The target was a DUF3224 domain-containing protein from Pseudomonadota.

Target sequence: MHATGHFDVKVTPQTPDNPQARASGLARLSLDKQFHGDLDATSQGEMLAAGDGTTSGAYVALEKVTGKLHGRSGTFVLVHRALMVDGTPQEWTVVVVPGSGTGELAGLAGTMTITIAGGKHSYDLGYALPAR

Starting minibinder sequence: SLSLEEELRLINIAFKAASTTLNAKDLVKMAFMMMDKFEGKIDEEFYEKYKEELREELEKVDENNEKELEEFAKFAVKVFFKFLEDVEEYHRQQ

The two are predicted to dock like this:
Amino acid sequence: MHATGHFDVKVTPQTPDNPQARASGLARLSLDKQFHGDLDATSQGEMLAAGDGTTSGAYVALEKVTGKLHGRSGTFVLVHRALMVDGTPQEWTVVVVPGSGTGELAGLAGTMTITIAGGKHSYDLGYALPAR
Amino acid sequence: SLSLEEELRLINIAFKAASTTLNAKDLVKMAFMMMDKFEGKIDEEFYEKYKEELREELEKVDENNEKELEEFAKFAVKVFFKFLEDVEEYHRQQ
Repeated sequence: MHATGHFDVKVTPQTPDNPQARASGLARLSLDKQFHGDLDATSQGEMLAAGDGTTSGAYVALEKVTGKLHGRSGTFVLVHRALMVDGTPQEWTVVVVPGSGTGELAGLAGTMTITIAGGKHSYDLGYALPAR
Repeated sequence: SLSLEEELRLINIAFKAASTTLNAKDLVKMAFMMMDKFEGKIDEEFYEKYKEELREELEKVDENNEKELEEFAKFAVKVFFKFLEDVEEYHRQQ
């Protein structure tokens, strides 16, 4: 099954708040999204980023999504990973964290593809739910 | 607590990461919000120059052209890095 639409996102840098965050030298950001379309939801998440101070690096993120997927209510978690080369993400993956689904989304599994074009973030979540 | 140098480095890494997740318009909004934290901590002429550079280049971007958006993101990261260098230099002269 596929759910499609677009989302708005706010990204806010965070100050390290513990000794490991300070020692690692990783940047931290908060994520706040509003999904529109087949996924009618909001999300909140965190990102860790590393880089060489120029154009190359990596980021990972987790975000909790709350709302409706094709009218089914619940929550789930997405995990992101990307490598950055010359300011362009490579190996960008976004996956539903196994076992994270709640409510009508219990047992949700899937992979999300994100396309950025025309000032928009479009998504395509290819997903499956367990049979009843 | 972090030194100013470390704080600026982390902010630069964060802005670069954000450049892959925000559209050009929202990236500029974030840049301005972050620059505004340093108002009064940089020469006002330099502060306004960097904001104008971002604004002028954003006006040239076709929001429907993915290649132009990617090039703008790279430009914005470079301008923001230069801004942070000038903040650090201003601090050293105080």

All structures and effects on binding described here were predicted by computation, and none was tested in an experiment.

## Trial 1: L22K

L22K was predicted to be deleterious, and the starting design remained the template, the best design so far and the basis for the next trial. Leu22, in the loop after the binder's first helix, had rested against target Val11. With lysine there, the binder could not be placed reliably, so its contacts were unknown. A charge probably suited this nonpolar spot poorly.

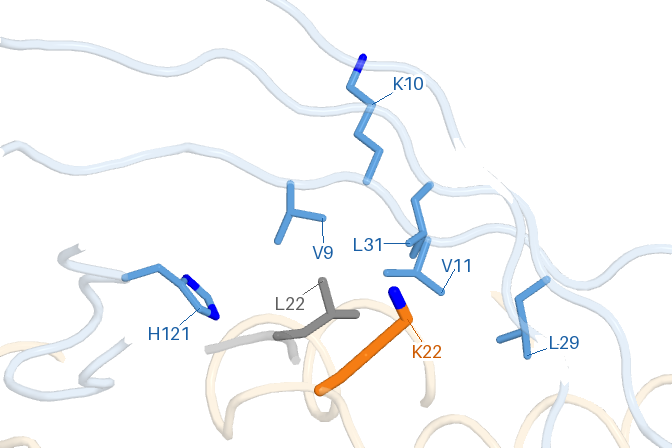
L22K overlaid on the template's pose near target Val9, Val11 and His121, with the old side chain in gray, the new one in orange and target residues in blue. Dashes in these pictures mark polar contacts in a single prediction; some don't hold up in repeat predictions, and the text doesn't count them.

## Trial 2: E70N

E70N ranked worse than the template and was dropped. Glu70, on binder helix 4, had only grazed target Thr88, and the asparagine variant gave no trustworthy model of the complex. So faint a contact did not explain the loss, although asparagine's low preference for helices may have contributed.

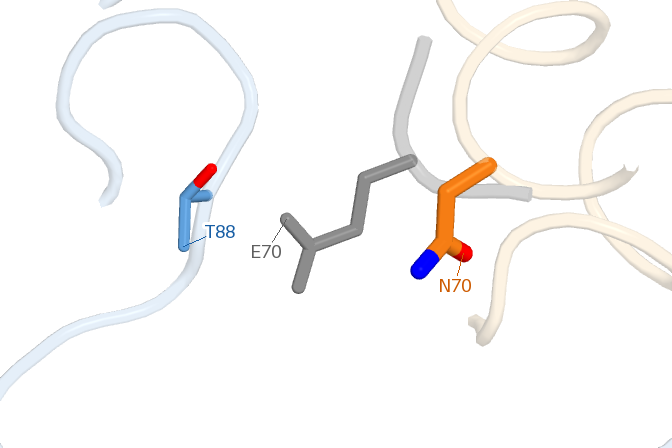
E70N superimposed on the template's pose beside target Thr88.

## Trial 3: L22E

L22E was predicted to diminish binding, so the binder kept Leu22. The glutamate variant yielded no dependable arrangement to compare with leucine's contact on target Val11. Since both charges had now fared poorly, the likely problem was the loss of a hydrophobic side chain at a site that offered a charged group little in return for shedding water.

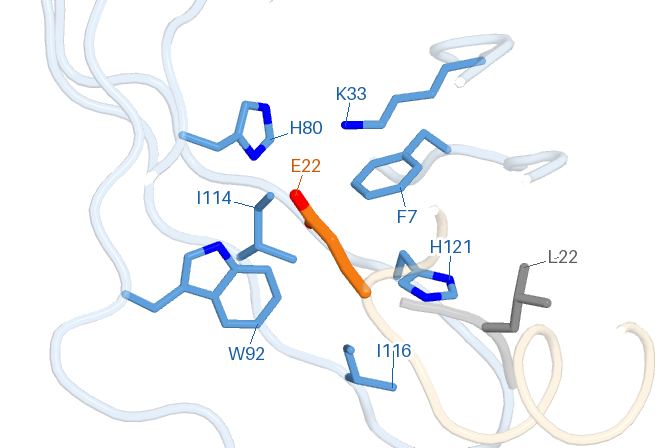
L22E laid onto the template's pose, with target Phe7, Lys33, Trp92 and His121 among the residues drawn.

## Trial 4: E66R

E66R brought a predicted gain and became part of the template. Glu66, on binder helix 4, had brushed target Ile116, whereas arginine made no persistent contact with the target. Elsewhere, binder Asn23 settled against target His121 and hydrogen-bonded to it through its own backbone. The benefit therefore seemed indirect, perhaps arising from a small adjustment in how the binder sat.

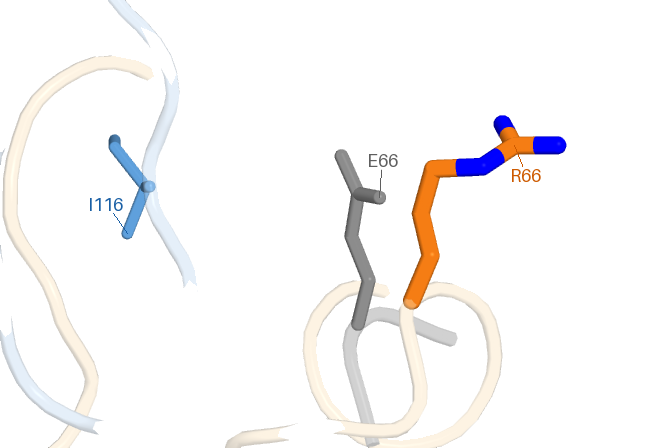
E66R shown with target Ile116.

## Trial 5: E63Y

The E63Y variant was expected to be a weaker binder and was set aside. Glu63, in a binder loop, had lain against target Gly118 and Gly119, forming a backbone-to-backbone hydrogen bond with the former and a hydrogen bond to the backbone of the latter. The tyrosine variant's placement was uncertain. Glycines allow a close approach, and a rigid aromatic ring may have been too bulky for it.

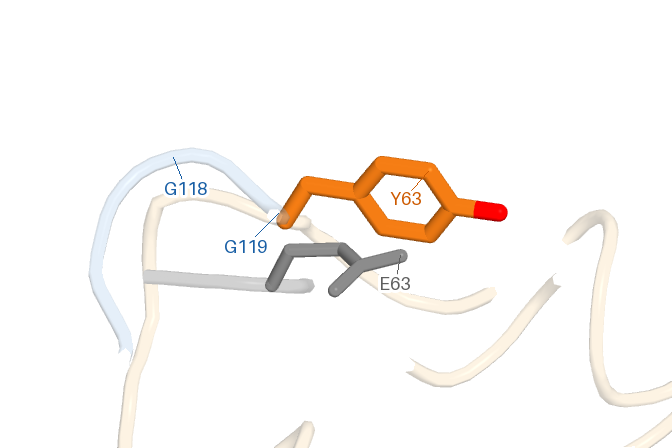
E63Y beside target Gly118 and Gly119.

## Trial 6: A14E

A14E was a predicted loss, leaving the template unchanged. Ala14, on binder helix 1, had touched target Leu29, while glutamate leaned on target Pro13 instead. New contacts appeared along the helix, but binder Leu2 and Leu10 parted from target Pro16 and Gly25, respectively, and binder Asn23 lost its hydrogen bond to target His121. This reshuffling suggested that a larger side chain could not fit without disturbing its surroundings.

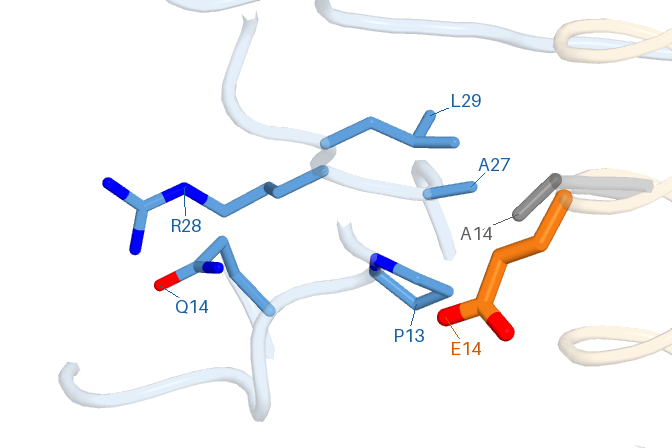
A14E among target Pro13, Gln14, Ala27, Arg28 and Leu29.

## Trial 7: K16Y

K16Y was predicted to boost binding and was carried forward. Lys16, on binder helix 1, had touched target Thr54 and hydrogen-bonded to the backbone of Gly53 and Thr54. Tyrosine spread across target Gly53, Thr54, Thr55, Ser56 and Met84, with a hydrogen bond to the Thr55 backbone. Its broad ring probably covered this surface better than a flexible lysine, while its hydroxyl preserved the ability to bond with exposed backbone.

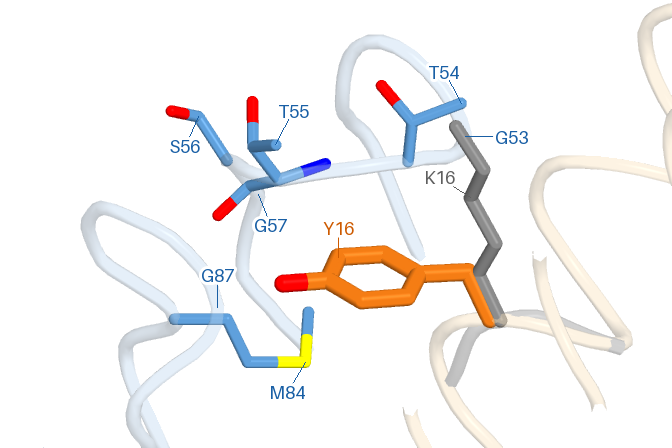
K16Y with the target stretch from Gly53 to Gly57, along with Met84 and Gly87.

## Trial 8: T21L

T21L ranked better and entered the template. Thr21, at the end of binder helix 1, had contacted target Tyr59. Leucine kept that contact, reached target Met47 and made a backbone hydrogen bond to target His121, although binder Met33 lost touch with target Thr12. The longer side chain plausibly filled space that threonine had left empty.

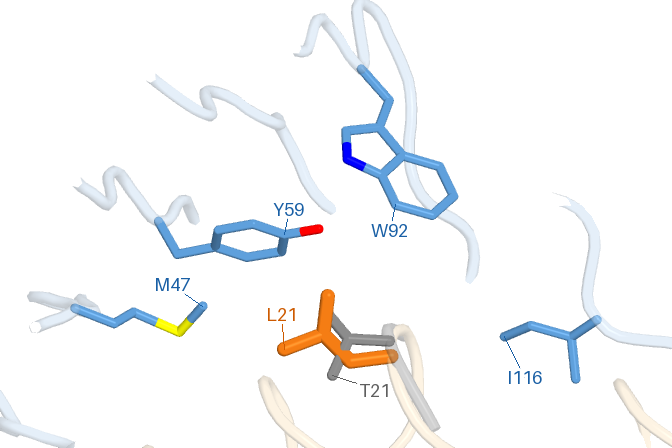
T21L near target Met47, Tyr59, Trp92 and Ile116.

## Trial 9: I11L

I11L was predicted to be beneficial and was retained. Ile11, on binder helix 1, had lacked a lasting target contact, but leucine met target Pro13. Binder Met33 regained target Thr12, while binder Asn12, Ala14 and Thr20 each gave up some packing. Leucine is the same size as isoleucine but branches farther from the backbone, which may have suited both the helix and the nonpolar proline ring.

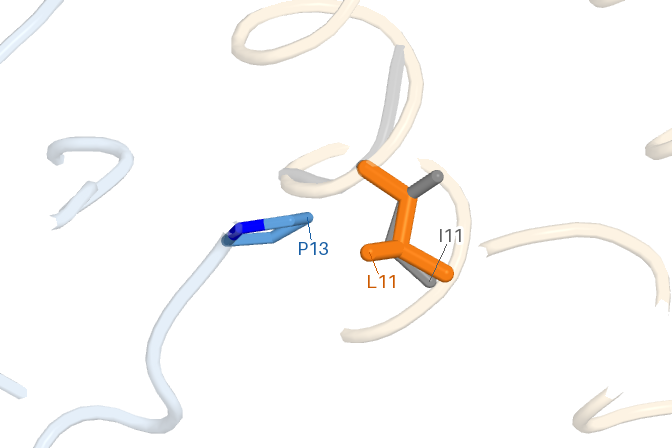
I11L next to target Pro13.

## Trial 10: T20V+M33E+F81K

The T20V+M33E+F81K variant was expected to be a stronger binder and became the new template. On binder helix 1, Thr20 had contacted target Met84, and valine extended this to Gly87, Thr88 and Pro89. On helix 2, Met33's contact with target Thr12 gave way to a salt bridge between Glu33 and target Lys10. On helix 4, Lys81 reached target Thr54, whereas Phe81 had held no stable target contact.

Binder Asn12 also gained a hydrogen bond to target Gly53, while binder Asn64 lost one to target Gly118. Better nonpolar packing and charge pairing were both plausible contributors, but the substitutions arrived together, so none could be credited individually.

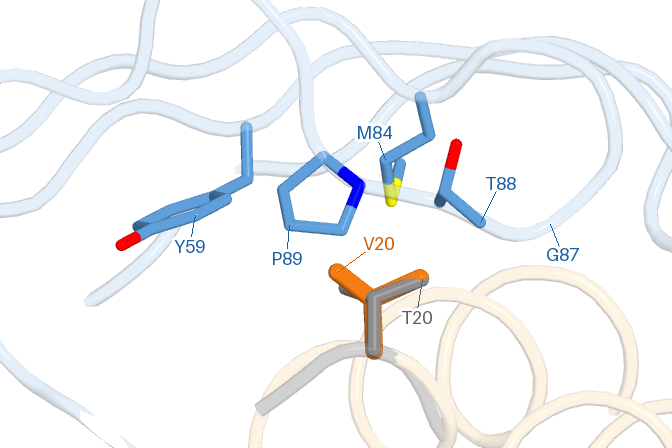
T20V with target Tyr59, Met84, Gly87, Thr88 and Pro89.

## Trial 11: L21Q

L21Q was predicted to be neutral, and the template kept Leu21. Glutamine preserved the packing against target Met47 and Tyr59 and the backbone hydrogen bond to target His121. It lost leucine's contact with target Trp92, while binder Asn64 and Val77 picked up contacts elsewhere. Considered alongside threonine, this suggested that reach mattered more at this position than a strictly hydrophobic side chain.

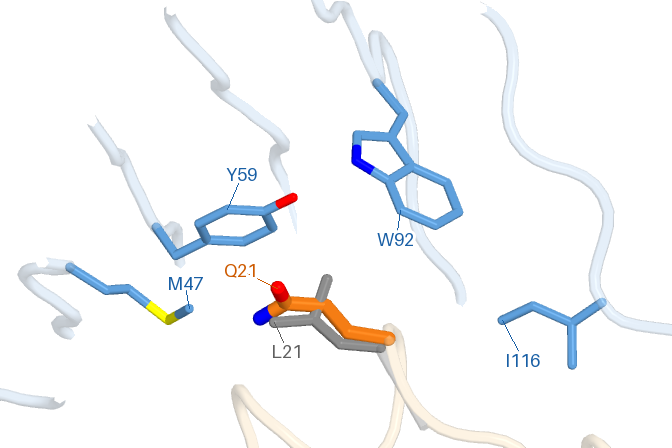
L21Q among target Met47, Tyr59, Trp92 and Ile116.

## Trial 12: A14W

A14W ranked far worse and was discarded. Binder Ala14 had fitted against target Pro13 and Leu29. Tryptophan added target Gln14 and Ala27 and a hydrogen bond to the backbone of target Arg28. However, binder Leu10 lost target Gly25, binder Leu11 lost target Pro13, and binder Tyr16 lost its hydrogen bond to target Gly87. As with glutamate, extra bulk probably unsettled the helix, showing how a residue can gain contacts at its neighbors' expense.

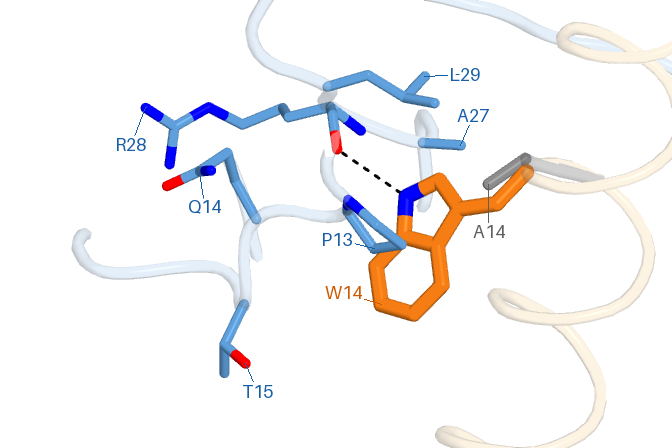
A14W with target residues Pro13 to Thr15 and Ala27 to Leu29.

## Trial 13: E70L

E70L ranked about level with the template and was not adopted. Binder Glu70 had by now come to rest on target Thr88. Leucine touched both target Thr88 and Gly87, while binder Tyr16 lost a hydrogen bond to target Ser56. The negative charge thus appeared dispensable. Glutamate and leucine both favor helices more than asparagine does, which could account for the different outcomes at this position.

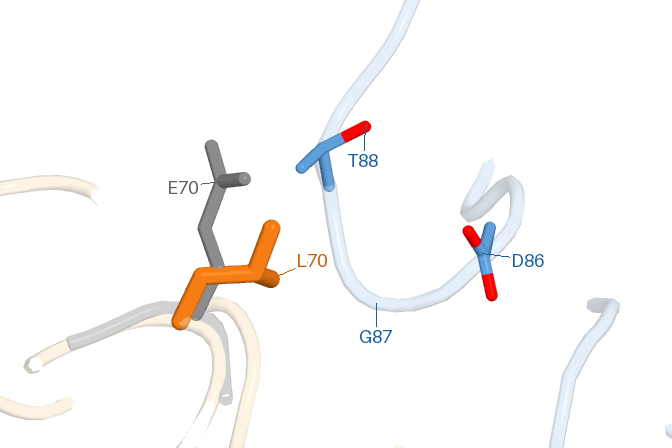
E70L alongside target Asp86, Gly87 and Thr88.

## Trial 14: L22R

L22R was predicted to diminish binding sharply, and the template stayed as it was. Like leucine, arginine lay against target Val11, and it added a hydrogen bond to that residue's backbone. Around it, binder Asn23, Met30 and Glu63 lost packing against target His121, Val11 and Gly119, respectively, despite some gains elsewhere. Together with lysine and glutamate, it pointed to a site that favored a compact, uncharged side chain.

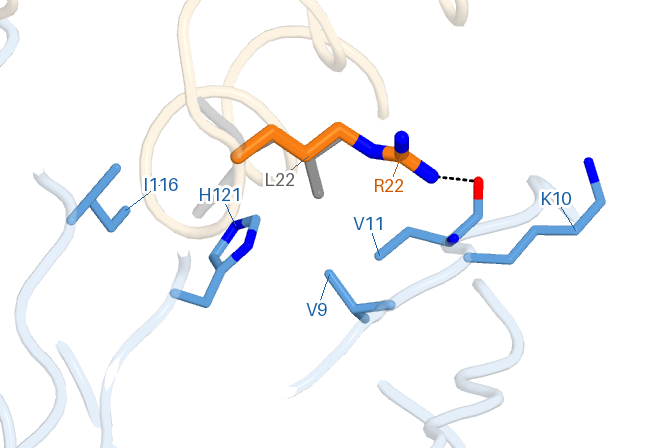
L22R near target Val9, Lys10, Val11, Ile116 and His121.

## Trial 15: E63M

E63M left predicted binding essentially unchanged, so binder Glu63 stayed. Methionine kept the packing and the backbone-to-backbone hydrogen bond with target Gly118 but lost glutamate's contacts with target Gly119, which binder Asn23 now touched. A backbone bond requires no particular side-chain chemistry, so the position seemed to accept a flexible, unbranched residue, charged or not, more readily than a tyrosine ring.

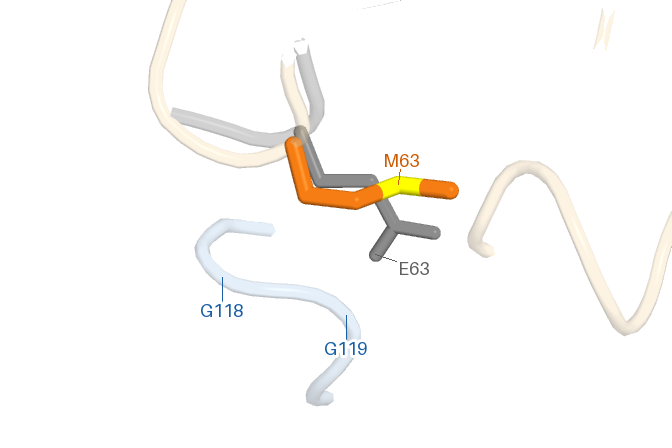
E63M shown with target Gly118 and Gly119.

## Trial 16: N23T

The predicted effect of N23T was neutral, and the substitution was not kept. Binder Asn23 had hydrogen-bonded to target Gly119 and His121 and rested against the latter. Threonine instead sat against target Gly119 and Lys120, while binder Asn12 and Met30 each lost an interaction. The new packing may have offset these losses, or the hydrogen bonds may have been worth little in competition with water.

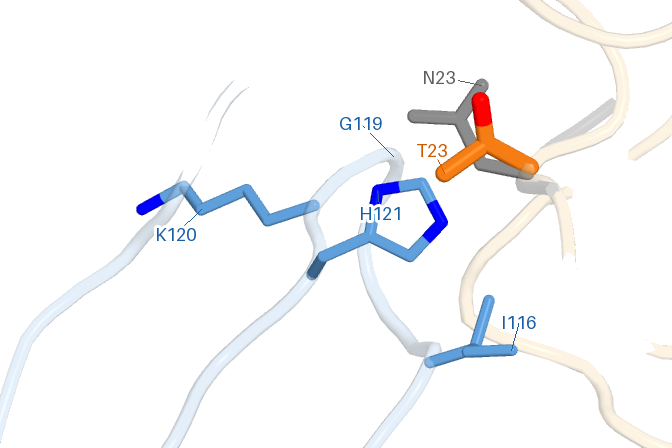
N23T beside target Ile116, Gly119, Lys120 and His121.

## Trial 17: L10K

L10K produced a large predicted loss and was rejected. Leu10, on binder helix 1, had nestled against target Pro16, Gly25 and Leu26. Lysine held no consistent contact, and the binder shifted on the target. Binder Leu2 separated from target Pro16, binder Ala14 left target Pro13, and binder Tyr16 lost its hydrogen bond to target Ser56. The leucine probably served as a hydrophobic anchor that a charged side chain could not replace.

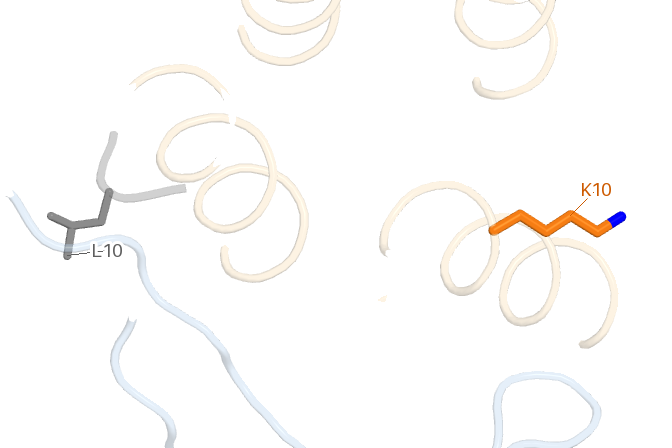
L10K with the template binder laid onto the new pose, where no target residue was near enough to draw.

## The final design

The best design overall was the template established in trial 10. It carried I11L+K16Y+T20V+T21L+M33E+E66R+F81K, ranked far better than the starting design and had a confidently predicted interface.

Final sequence: SLSLEEELRLLNIAFYAASVLLNAKDLVKMAFEMMDKFEGKIDEEFYEKYKEELREELEKVDENNRKELEEFAKFAVKVFKKFLEDVEEYHRQQ

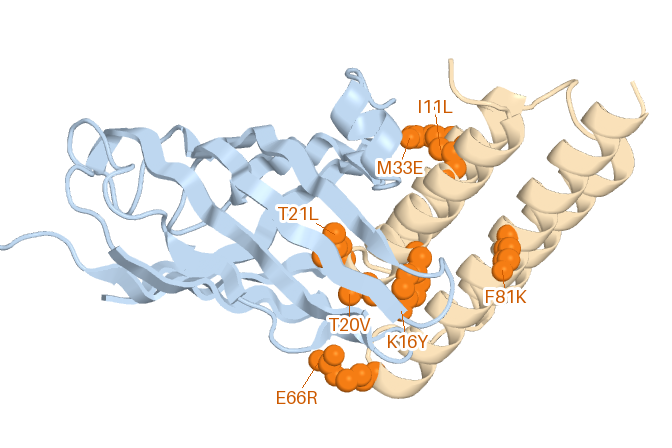
The whole final complex, with the target in pale blue, the binder in pale orange and the side chains that differ from the start as orange spheres.

## What the predictions favored

The modeled interface rested mainly on binder helix 1 and the loop after it, where the predictions favored nonpolar side chains of well-matched size. Leu10 covered target Pro16, Gly25 and Leu26, Leu11 met target Pro13, and Leu22 lay on target Val11. Binder Ile13 contacted target Ala27, Ala49 and Ala50, although it was never varied. Position 14 did best with a small alanine, whereas position 16 benefited from a tyrosine that combined broad packing with hydrogen bonds to the target backbone. Position 21 favored enough length to reach target Met47 as well as Tyr59, which either leucine or glutamine supplied.

Binder Val20, Glu33 and Lys81 were favored as a set, providing packing around target Met84 and Pro89, a salt bridge to target Lys10 and a contact with target Thr54. Other binder positions allowed some choice: asparagine or threonine at 23, flexible glutamate or methionine at 63, and helix-compatible glutamate or leucine at 70. Arginine was preferred to glutamate at 66, apparently for indirect reasons.

The predictions argued most strongly against lysine at binder position 10, any of the charged residues tried at 22 and added bulk at 14, and also against tyrosine at 63 and asparagine at 70. Overall, they favored a closely seated helix with its hydrophobic anchors intact, even over variants whose new side chain made more contacts of its own.